# Recognition of a thioredoxin surface by a minibinder

The target was thioredoxin from Magnetococcaceae, possibly one domain of the full protein: MGYIEDITELQFENRVLDVGQPVLVKFWAEWCGNSRRMIPVLEEVAQQIHPAVQVVRMNIDHSPNLPGRFGVRGVPVFMLFDQGRIRDLRTGVMDEGEFTQWVEALIG

The starting design was a 72-residue minibinder: MSERFEINFAGLEQLRNFVASGGSISEEEFNSESVLKLLDPKTKKELEKLFKKSPEAEKEFMILARYILNQQ

Predicted complex (target, then binder):
């Protein structure tokens, strides 16, 4: 939690696109068990990649427009942005090692 | 939101509608040229202009397009 910022869709441009370092975005919902299962995994990953990569999350039930525009339907969805551009995305559950490997391969 | 995302979102919406209507494309057809053919002519033209100026925008669009087109 200390390494993961909750953002609204109104903050997306300033917190994700207009940031000089990579940003990992989690789209999530309280009703989704898989999304909740990923909480401790993401917390550990965020700590490991800090401060090189910022980690934020966006609650899809509180963000009525932007998740759908990106095509998000089920959660969790993880998108990695770099220089304001999407580099890759992953869906569903990953263990910590798998997740860390994915992020580190993309930032290099 | 930047102009490139508004253009991207217009195209992505049309891809979502294509999938929602039961449309699909083969793995062989999963390339920029073939995906853009699924869009109305105006949106296709705008995305072609964007991709000519920015190969990185093309990569970004195709990541999202792949995600959307694989949802069934």
């Amino acid at each position: 939690m200390g390494y993961i910022e909750d953002i609204t869709e109104l903050q997306f441009e300033n917190r994700v696109l207009d940031v000089g370092q990579p940003v990992l975005v989690k789209f999530w919902a309280e009703w989704c068990g898989n999304s909740r299962r990923m909480i401790p995994v993401l917390e550990e990953v965020a700590q490991q990649i800090h401060p090189a990569v910022q980690v934020v999350r966006m609650n899809i039930d509180h963000s009525p427009n932007l998740p759908g525009r990106f095509g998000v339907r089920g959660v969790p969805v993880f998108m990695l942005f770099d220089q304001g551009r999407i580099r890759d995305l992953r869906t569903g559950v990953m263990d910590e090692g798998e997740f860390t490997q994915w992020v580190e391969a993309l930032i290099g | 939101m930047s102009e490139r995302f508004e253009i991207n979102f217009a195209g992505l919406e049309q891809l979502r509608n294509f999938v929602a209507s039961g449309g699909s494309i083969s793995e062989e057809e999963f390339n920029s040229e073939s995906v853009l053919k699924l869009l109305d002519p105006k949106t296709k033209k705008e995305l072609e202009k964007l991709f000519k100026k920015s190969p990185e925008a093309e990569k970004e669009f195709m990541i999202l397009a792949r995600y959307i087109l694989n949802q069934q």

The target site combined a helical patch (Leu17, Leu66, Arg69, Phe70), a loop from Gly71 to Gly74, and a strand carrying Arg85, Ile86, Arg87 and Leu89. The binder met it mainly with helices 1 and 4. All structures were computed, and every verdict on binding was a prediction drawn from a modeled interface, with nothing measured. Below, residues belong to the binder unless assigned to the target.

## 1. p.Phe9Leu and p.Glu56Leu

Phe9, in helix 1, lay against target Leu66, Arg69 and Phe70, while Glu56, in helix 4, touched target Arg85. The mutant was a poorer predicted binder than the start, which remained the running best. Leu56 kept its contact and Leu64 gained target Met79, but Leu9 no longer reached target Leu66. Leucine may have been too small for that patch.

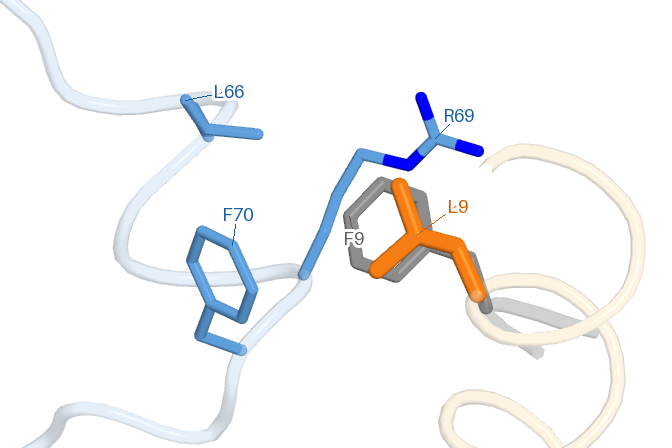
The p.Phe9Leu site, with the old side chain gray, the new one orange, and target Leu66, Arg69 and Phe70 blue. Each close-up shows one of several predicted models, with close polar atoms joined by dashes; only those that persist from model to model count as bonds in the text.

## 2. p.Glu56Asp and p.Leu64Arg

Along helix 4, Glu56 met target Arg85, and Leu64 rested on target Phe70 and Ile86. The predicted effect was strongly negative. No reliable binding mode emerged. Forcing a charge against nonpolar side chains was a plausible cause, although the shortening at position 56 could have contributed.

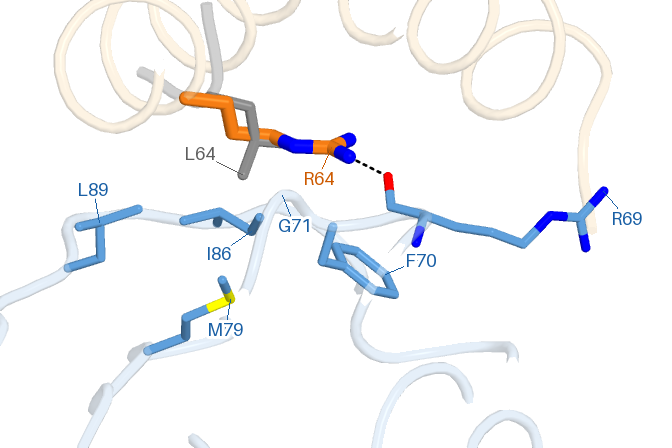
The p.Leu64Arg site among target Phe70, Met79, Ile86 and Leu89.

## 3. p.Glu6Phe and p.Leu12Asp

In helix 1, Glu6 formed a salt bridge with target Arg69, which Leu12 only grazed. This mutant underperformed in silico. Phe6 contacted target Arg69 and Phe70, but Phe9 lost both, and Asp12 found no lasting partner. The new ring apparently competed with its neighbor while also costing the salt bridge.

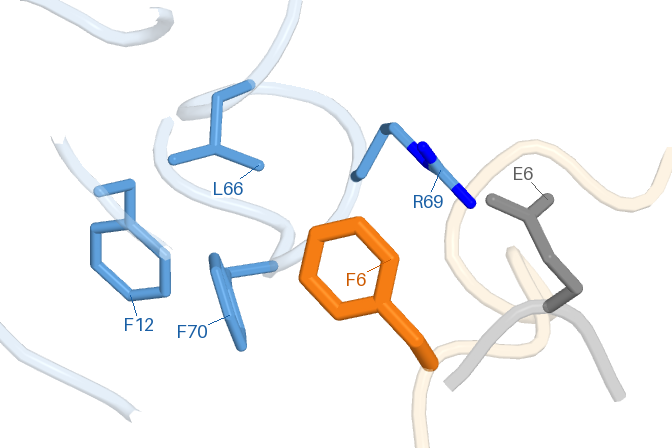
The p.Glu6Phe substitution beside target Arg69 and Phe70.

## 4. p.Arg4Gln and p.Leu12Glu

Arg4, in helix 1, hydrogen-bonded to the backbone of target Gly84 and leaned on target Arg85 despite their like charges. Leu12 brushed target Arg69. The pair was expected to hurt binding badly. The binder could not be placed with confidence, leaving it unclear whether losing Arg4 or adding the acid mattered more.

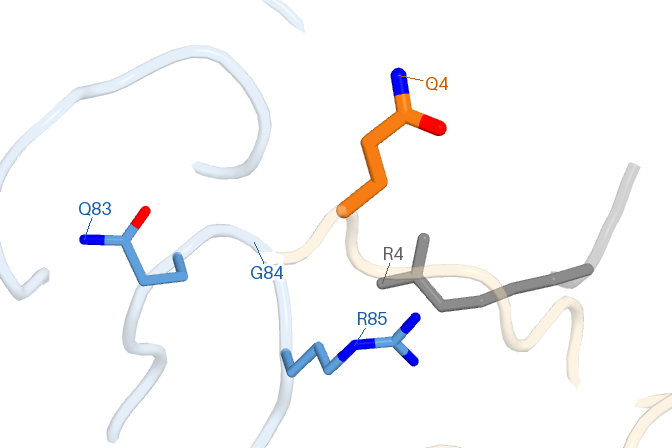
The p.Arg4Gln substitution, laid onto the earlier pose, near target Gly84 and Arg85.

## 5. p.Leu12Tyr and p.Ala57Glu

Both positions were peripheral, Leu12 skimming target Arg69 and Ala57, in helix 4, skimming target Arg85. Predicted binding was essentially unchanged, and the substitutions were not kept. Tyr12 stayed marginal, while Glu57 formed a salt bridge with target Arg85. An exposed ion pair may have repaid little more than the cost of shedding water.

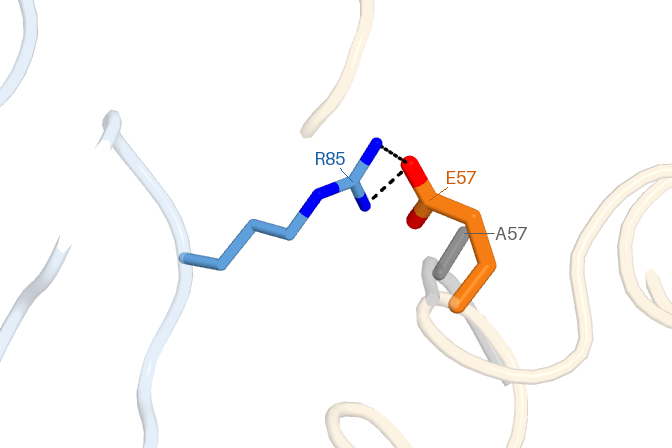
The p.Ala57Glu substitution next to target Arg85.

## 6. p.Phe5Tyr, p.Phe9Glu and p.Ser54Ile

In helix 1, Phe5 covered target Leu17 and Phe70, and Phe9 covered target Leu66, Arg69 and Phe70. Loop residue Ser54 scarcely reached target Arg85. The mutant was a far poorer predicted binder. Tyr5 kept its partners and Ile54 remained peripheral, but Glu9 gave up target Leu66 and Phe70 while pairing with target Arg69. The salt bridge probably could not replace the lost nonpolar packing.

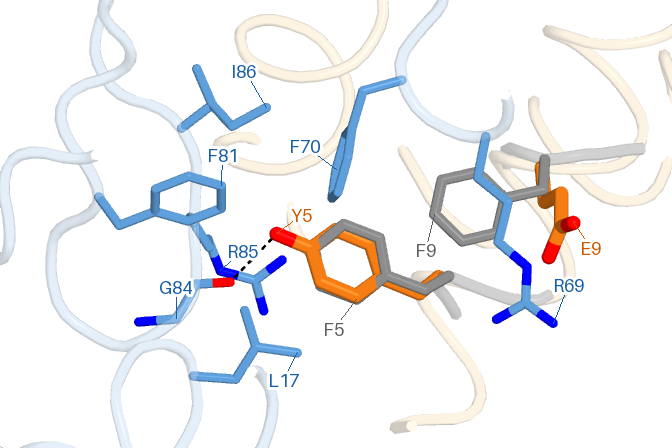
The p.Phe5Tyr and p.Phe9Glu sites with target Leu17, Arg69 and Phe70.

## 7. p.Ser2Arg and p.Ile63Tyr

Ser2, in the N-terminal loop, lightly touched target Glu13, while Ile63, in helix 4, lay along the target strand from Ile86 to Leu89. In silico, the mutant underperformed severely. Its placement was uncertain, but tyrosine may have been too bulky to fit between helix and strand.

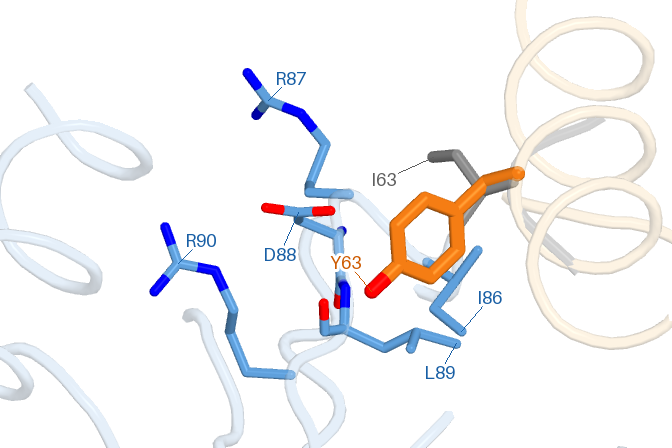
The p.Ile63Tyr substitution, laid onto the earlier pose, against target Ile86 through Arg90.

## 8. p.Ser2Tyr and p.Ala57Val

Ser2 and Ala57 made only glancing contact with target Glu13 and Arg85, respectively. The predicted effect was neutral, so the start remained the running best. Tyr2 met target Glu13 and Leu17 and hydrogen-bonded to target Asp18. Val57 stayed marginal, and Glu60 lost its packing and salt bridge with target Arg85. Gain and loss may have canceled.

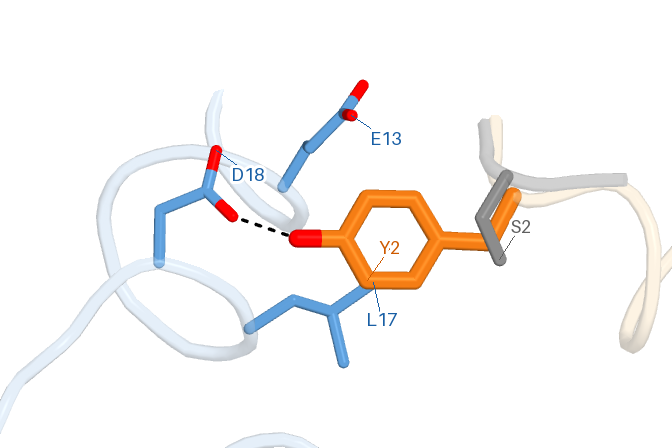
The p.Ser2Tyr substitution near target Glu13, Leu17 and Asp18.

## 9. p.Arg16Gln, p.Lys37Ser and p.Ser54Asp

Arg16, in helix 1, hydrogen-bonded to the backbone of target Gly68 and Arg69. Lys37, in helix 2, had no stable contact, and Ser54 grazed target Arg85. This mutant outperformed the start in silico and became the running best. Gln16 kept the bond to target Gly68 and touched target Gly71, Asp54 formed a salt bridge with target Arg85, and Met1 gained target Leu17. Ser37 remained unengaged. Each substitution made the binder more negative, which plausibly suited this arginine-rich site, but none was tested alone.

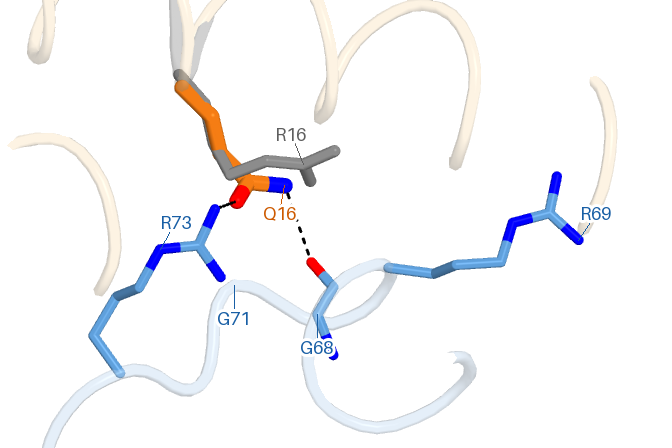
The p.Arg16Gln site with target Gly68, Arg69, Gly71 and Arg73.

## 10. p.Glu6Tyr and p.Ile63Val

Glu6 paired with target Arg69, and Ile63 spanned target Ile86 to Leu89. Relative to the new running best, these substitutions were expected to hurt. Tyr6 made no persistent contact, and the shorter Val63 lost target Arg87. Either the missing salt bridge or the thinner packing could have been responsible.

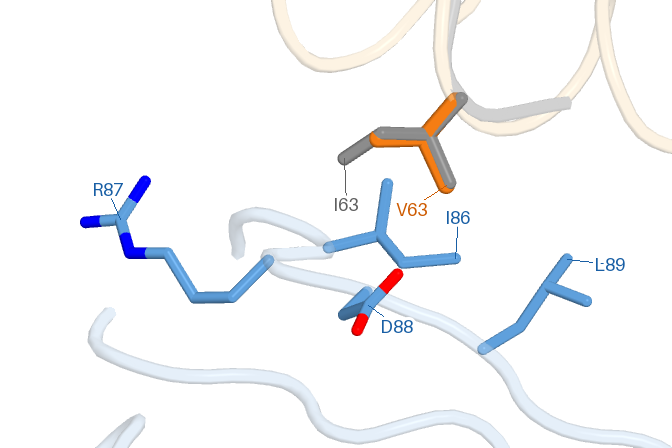
The p.Ile63Val substitution along target Ile86, Arg87, Asp88 and Leu89.

## 11. p.Asp54Trp and p.Glu56Gln

In the running best, Asp54 paired with target Arg85, while Glu56 touched that residue and paired with target Arg87. A much poorer predicted binder resulted. Neither new side chain held on to the target, Arg4 left target Arg85, and Met1 left target Leu17. Removing both acids probably loosened the hold on the basic strand.

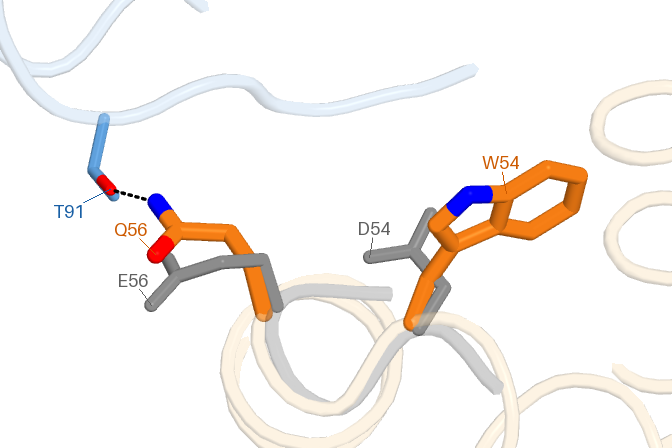
The p.Glu56Gln and p.Asp54Trp sites, with the old binder laid onto the new pose and target Thr91 drawn.

## 12. p.Leu64Ser, p.Ile68Ser and p.Gln71Tyr

Toward the end of helix 4, Leu64 contacted target Phe70 and Ile86, Ile68 touched target Gly71, and Gln71 hydrogen-bonded to that glycine's backbone. The predicted effect was negative. Both serines hardly reached the target and Tyr71 had no stable partner, while Ile63 lost target Leu89 and Tyr67 lost target Val72. Small polar side chains likely left the nonpolar surface poorly covered.

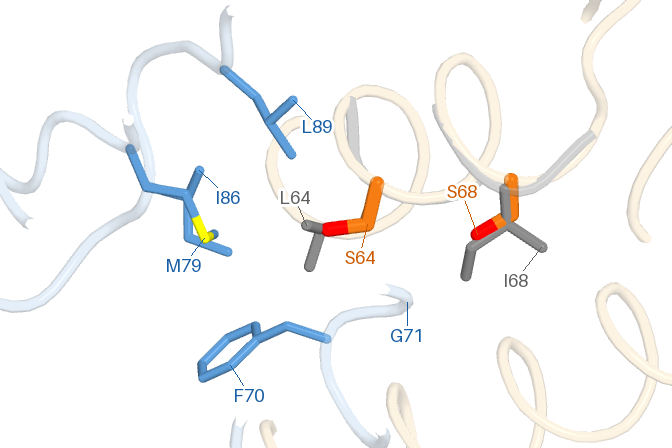
The p.Leu64Ser and p.Ile68Ser sites facing target Phe70, Gly71 and Ile86.

## 13. p.Glu56Tyr and p.Glu60Leu

Glu56 formed a salt bridge with target Arg87. One helical turn away, Glu60 formed another with target Arg85 and hydrogen-bonded to the backbone of target Ile86. The mutant underperformed by a wide margin in silico. No trustworthy complex was obtained, perhaps because neither replacement could balance the strand's positive charge.

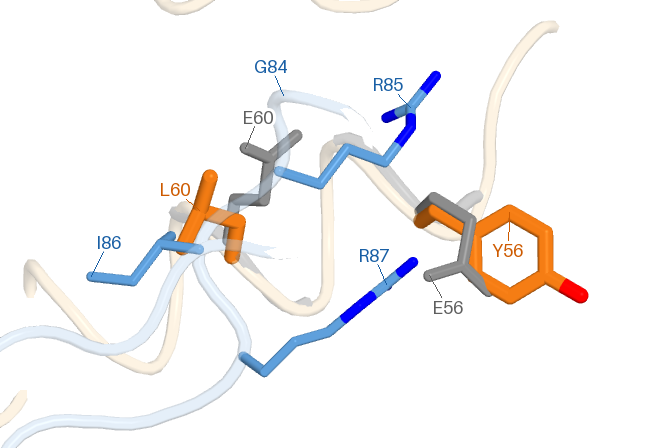
The p.Glu60Leu and p.Glu56Tyr substitutions, laid onto the earlier pose, beside target Arg85, Ile86 and Arg87.

## 14. p.Phe5Met and p.Asn70Asp

Phe5 sat against target Leu17 and Phe70, whereas Asn70, in helix 4, had no regular partner. The pair was expected to help, and the mutant became the running best. Met5 kept the same partners, Asp70 stayed unengaged, and Met1 regained an original contact with target Leu66. These contacts explained little, though a more adaptable side chain or the extra negative charge may have contributed.

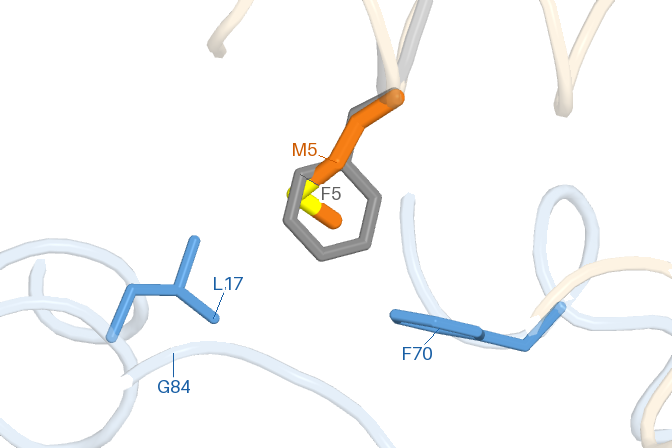
The p.Phe5Met substitution with target Leu17, Phe70 and Gly84.

## 15. p.Met1Trp, p.Ile63Met and p.Ile68Thr

Met1 nestled against target Phe12, Glu13, Leu17 and Leu66, Ile63 lined the target strand, and Ile68 touched target Gly71. The predicted effect was large and negative. Trp1 reached target Phe70 and Met63 kept its partners, but Thr68 only brushed target Phe70. Met5 lost target Leu17, and Leu64 lost target Met79. The bulky indole may have disturbed neighboring packing, though its role was not isolated.

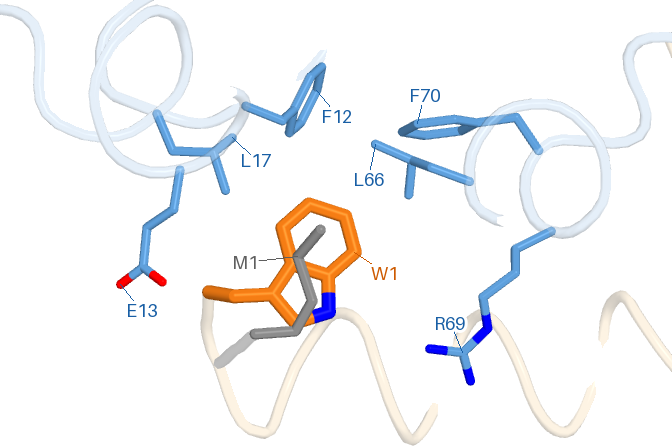
The p.Met1Trp site among target Phe12, Glu13, Leu17, Leu66 and Phe70.

## 16. p.Phe9Tyr and p.Tyr67Phe

Phe9 contacted target Leu66, Arg69 and Phe70, while Tyr67, in helix 4, lay across target Gly71, Val72, Leu89 and Thr91. Adding one hydroxyl and removing another gave a far poorer predicted binder. Phe67 kept its partners and added target Val77, but Tyr9 and Met1 both lost target Leu66. The new hydroxyl may have suited that nonpolar patch poorly, although the contacts hardly explained so large a decline.

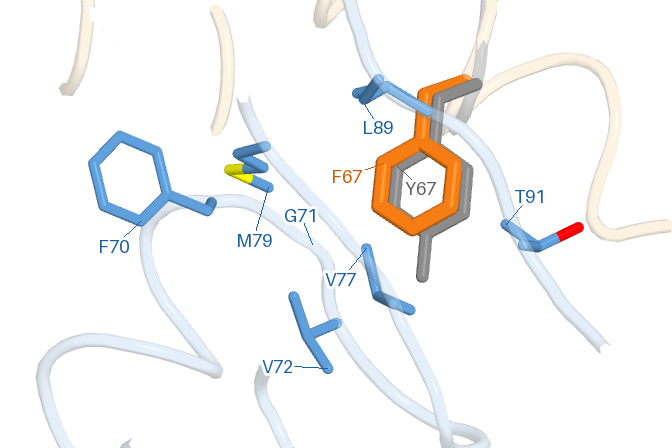
The p.Tyr67Phe site with target Gly71, Val72, Val77, Leu89 and Thr91.

## The final design and what the target favored

The overall best was mutant 14, a far better predicted binder than the start, with a confidently modeled interface. It carried p.Phe5Met, p.Arg16Gln, p.Lys37Ser, p.Ser54Asp and p.Asn70Asp.

Its sequence was: MSERMEINFAGLEQLQNFVASGGSISEEEFNSESVLSLLDPKTKKELEKLFKKDPEAEKEFMILARYILDQQ

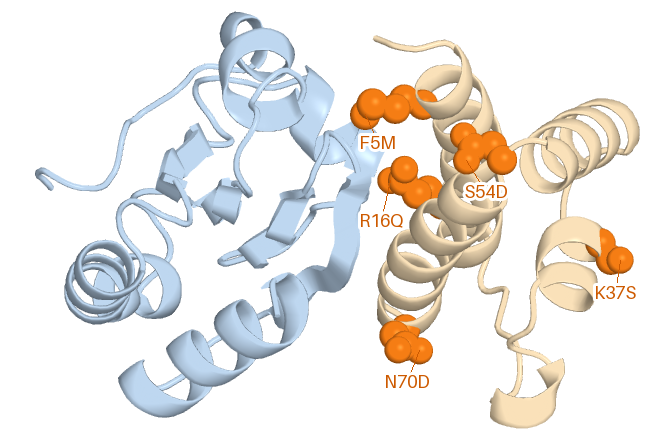
The final complex, with the target pale blue, the binder pale orange, and side chains differing from the start as orange spheres.

Because substitutions always came in groups, preferences at single positions remained inferences. The predictions favored nonpolar side chains of fitting size: Met1, Met5 and Phe9 on the target's helical patch, and Ile63, Leu64 and Ile68, with the ring of Tyr67, across its strand and loop. Around this core they favored acids at positions 6, 54, 56 and 60, facing target Arg69, Arg85 and Arg87, while Arg4, Gln16 and Gln71 supplied hydrogen bonds to the target backbone.

The predictions disfavored mutants that removed those acids, put polar or charged groups at positions 9, 64 or 68, or reshaped positions 9 or 63. Extra contacts at the rim, from positions 2 and 57, brought no net predicted gain.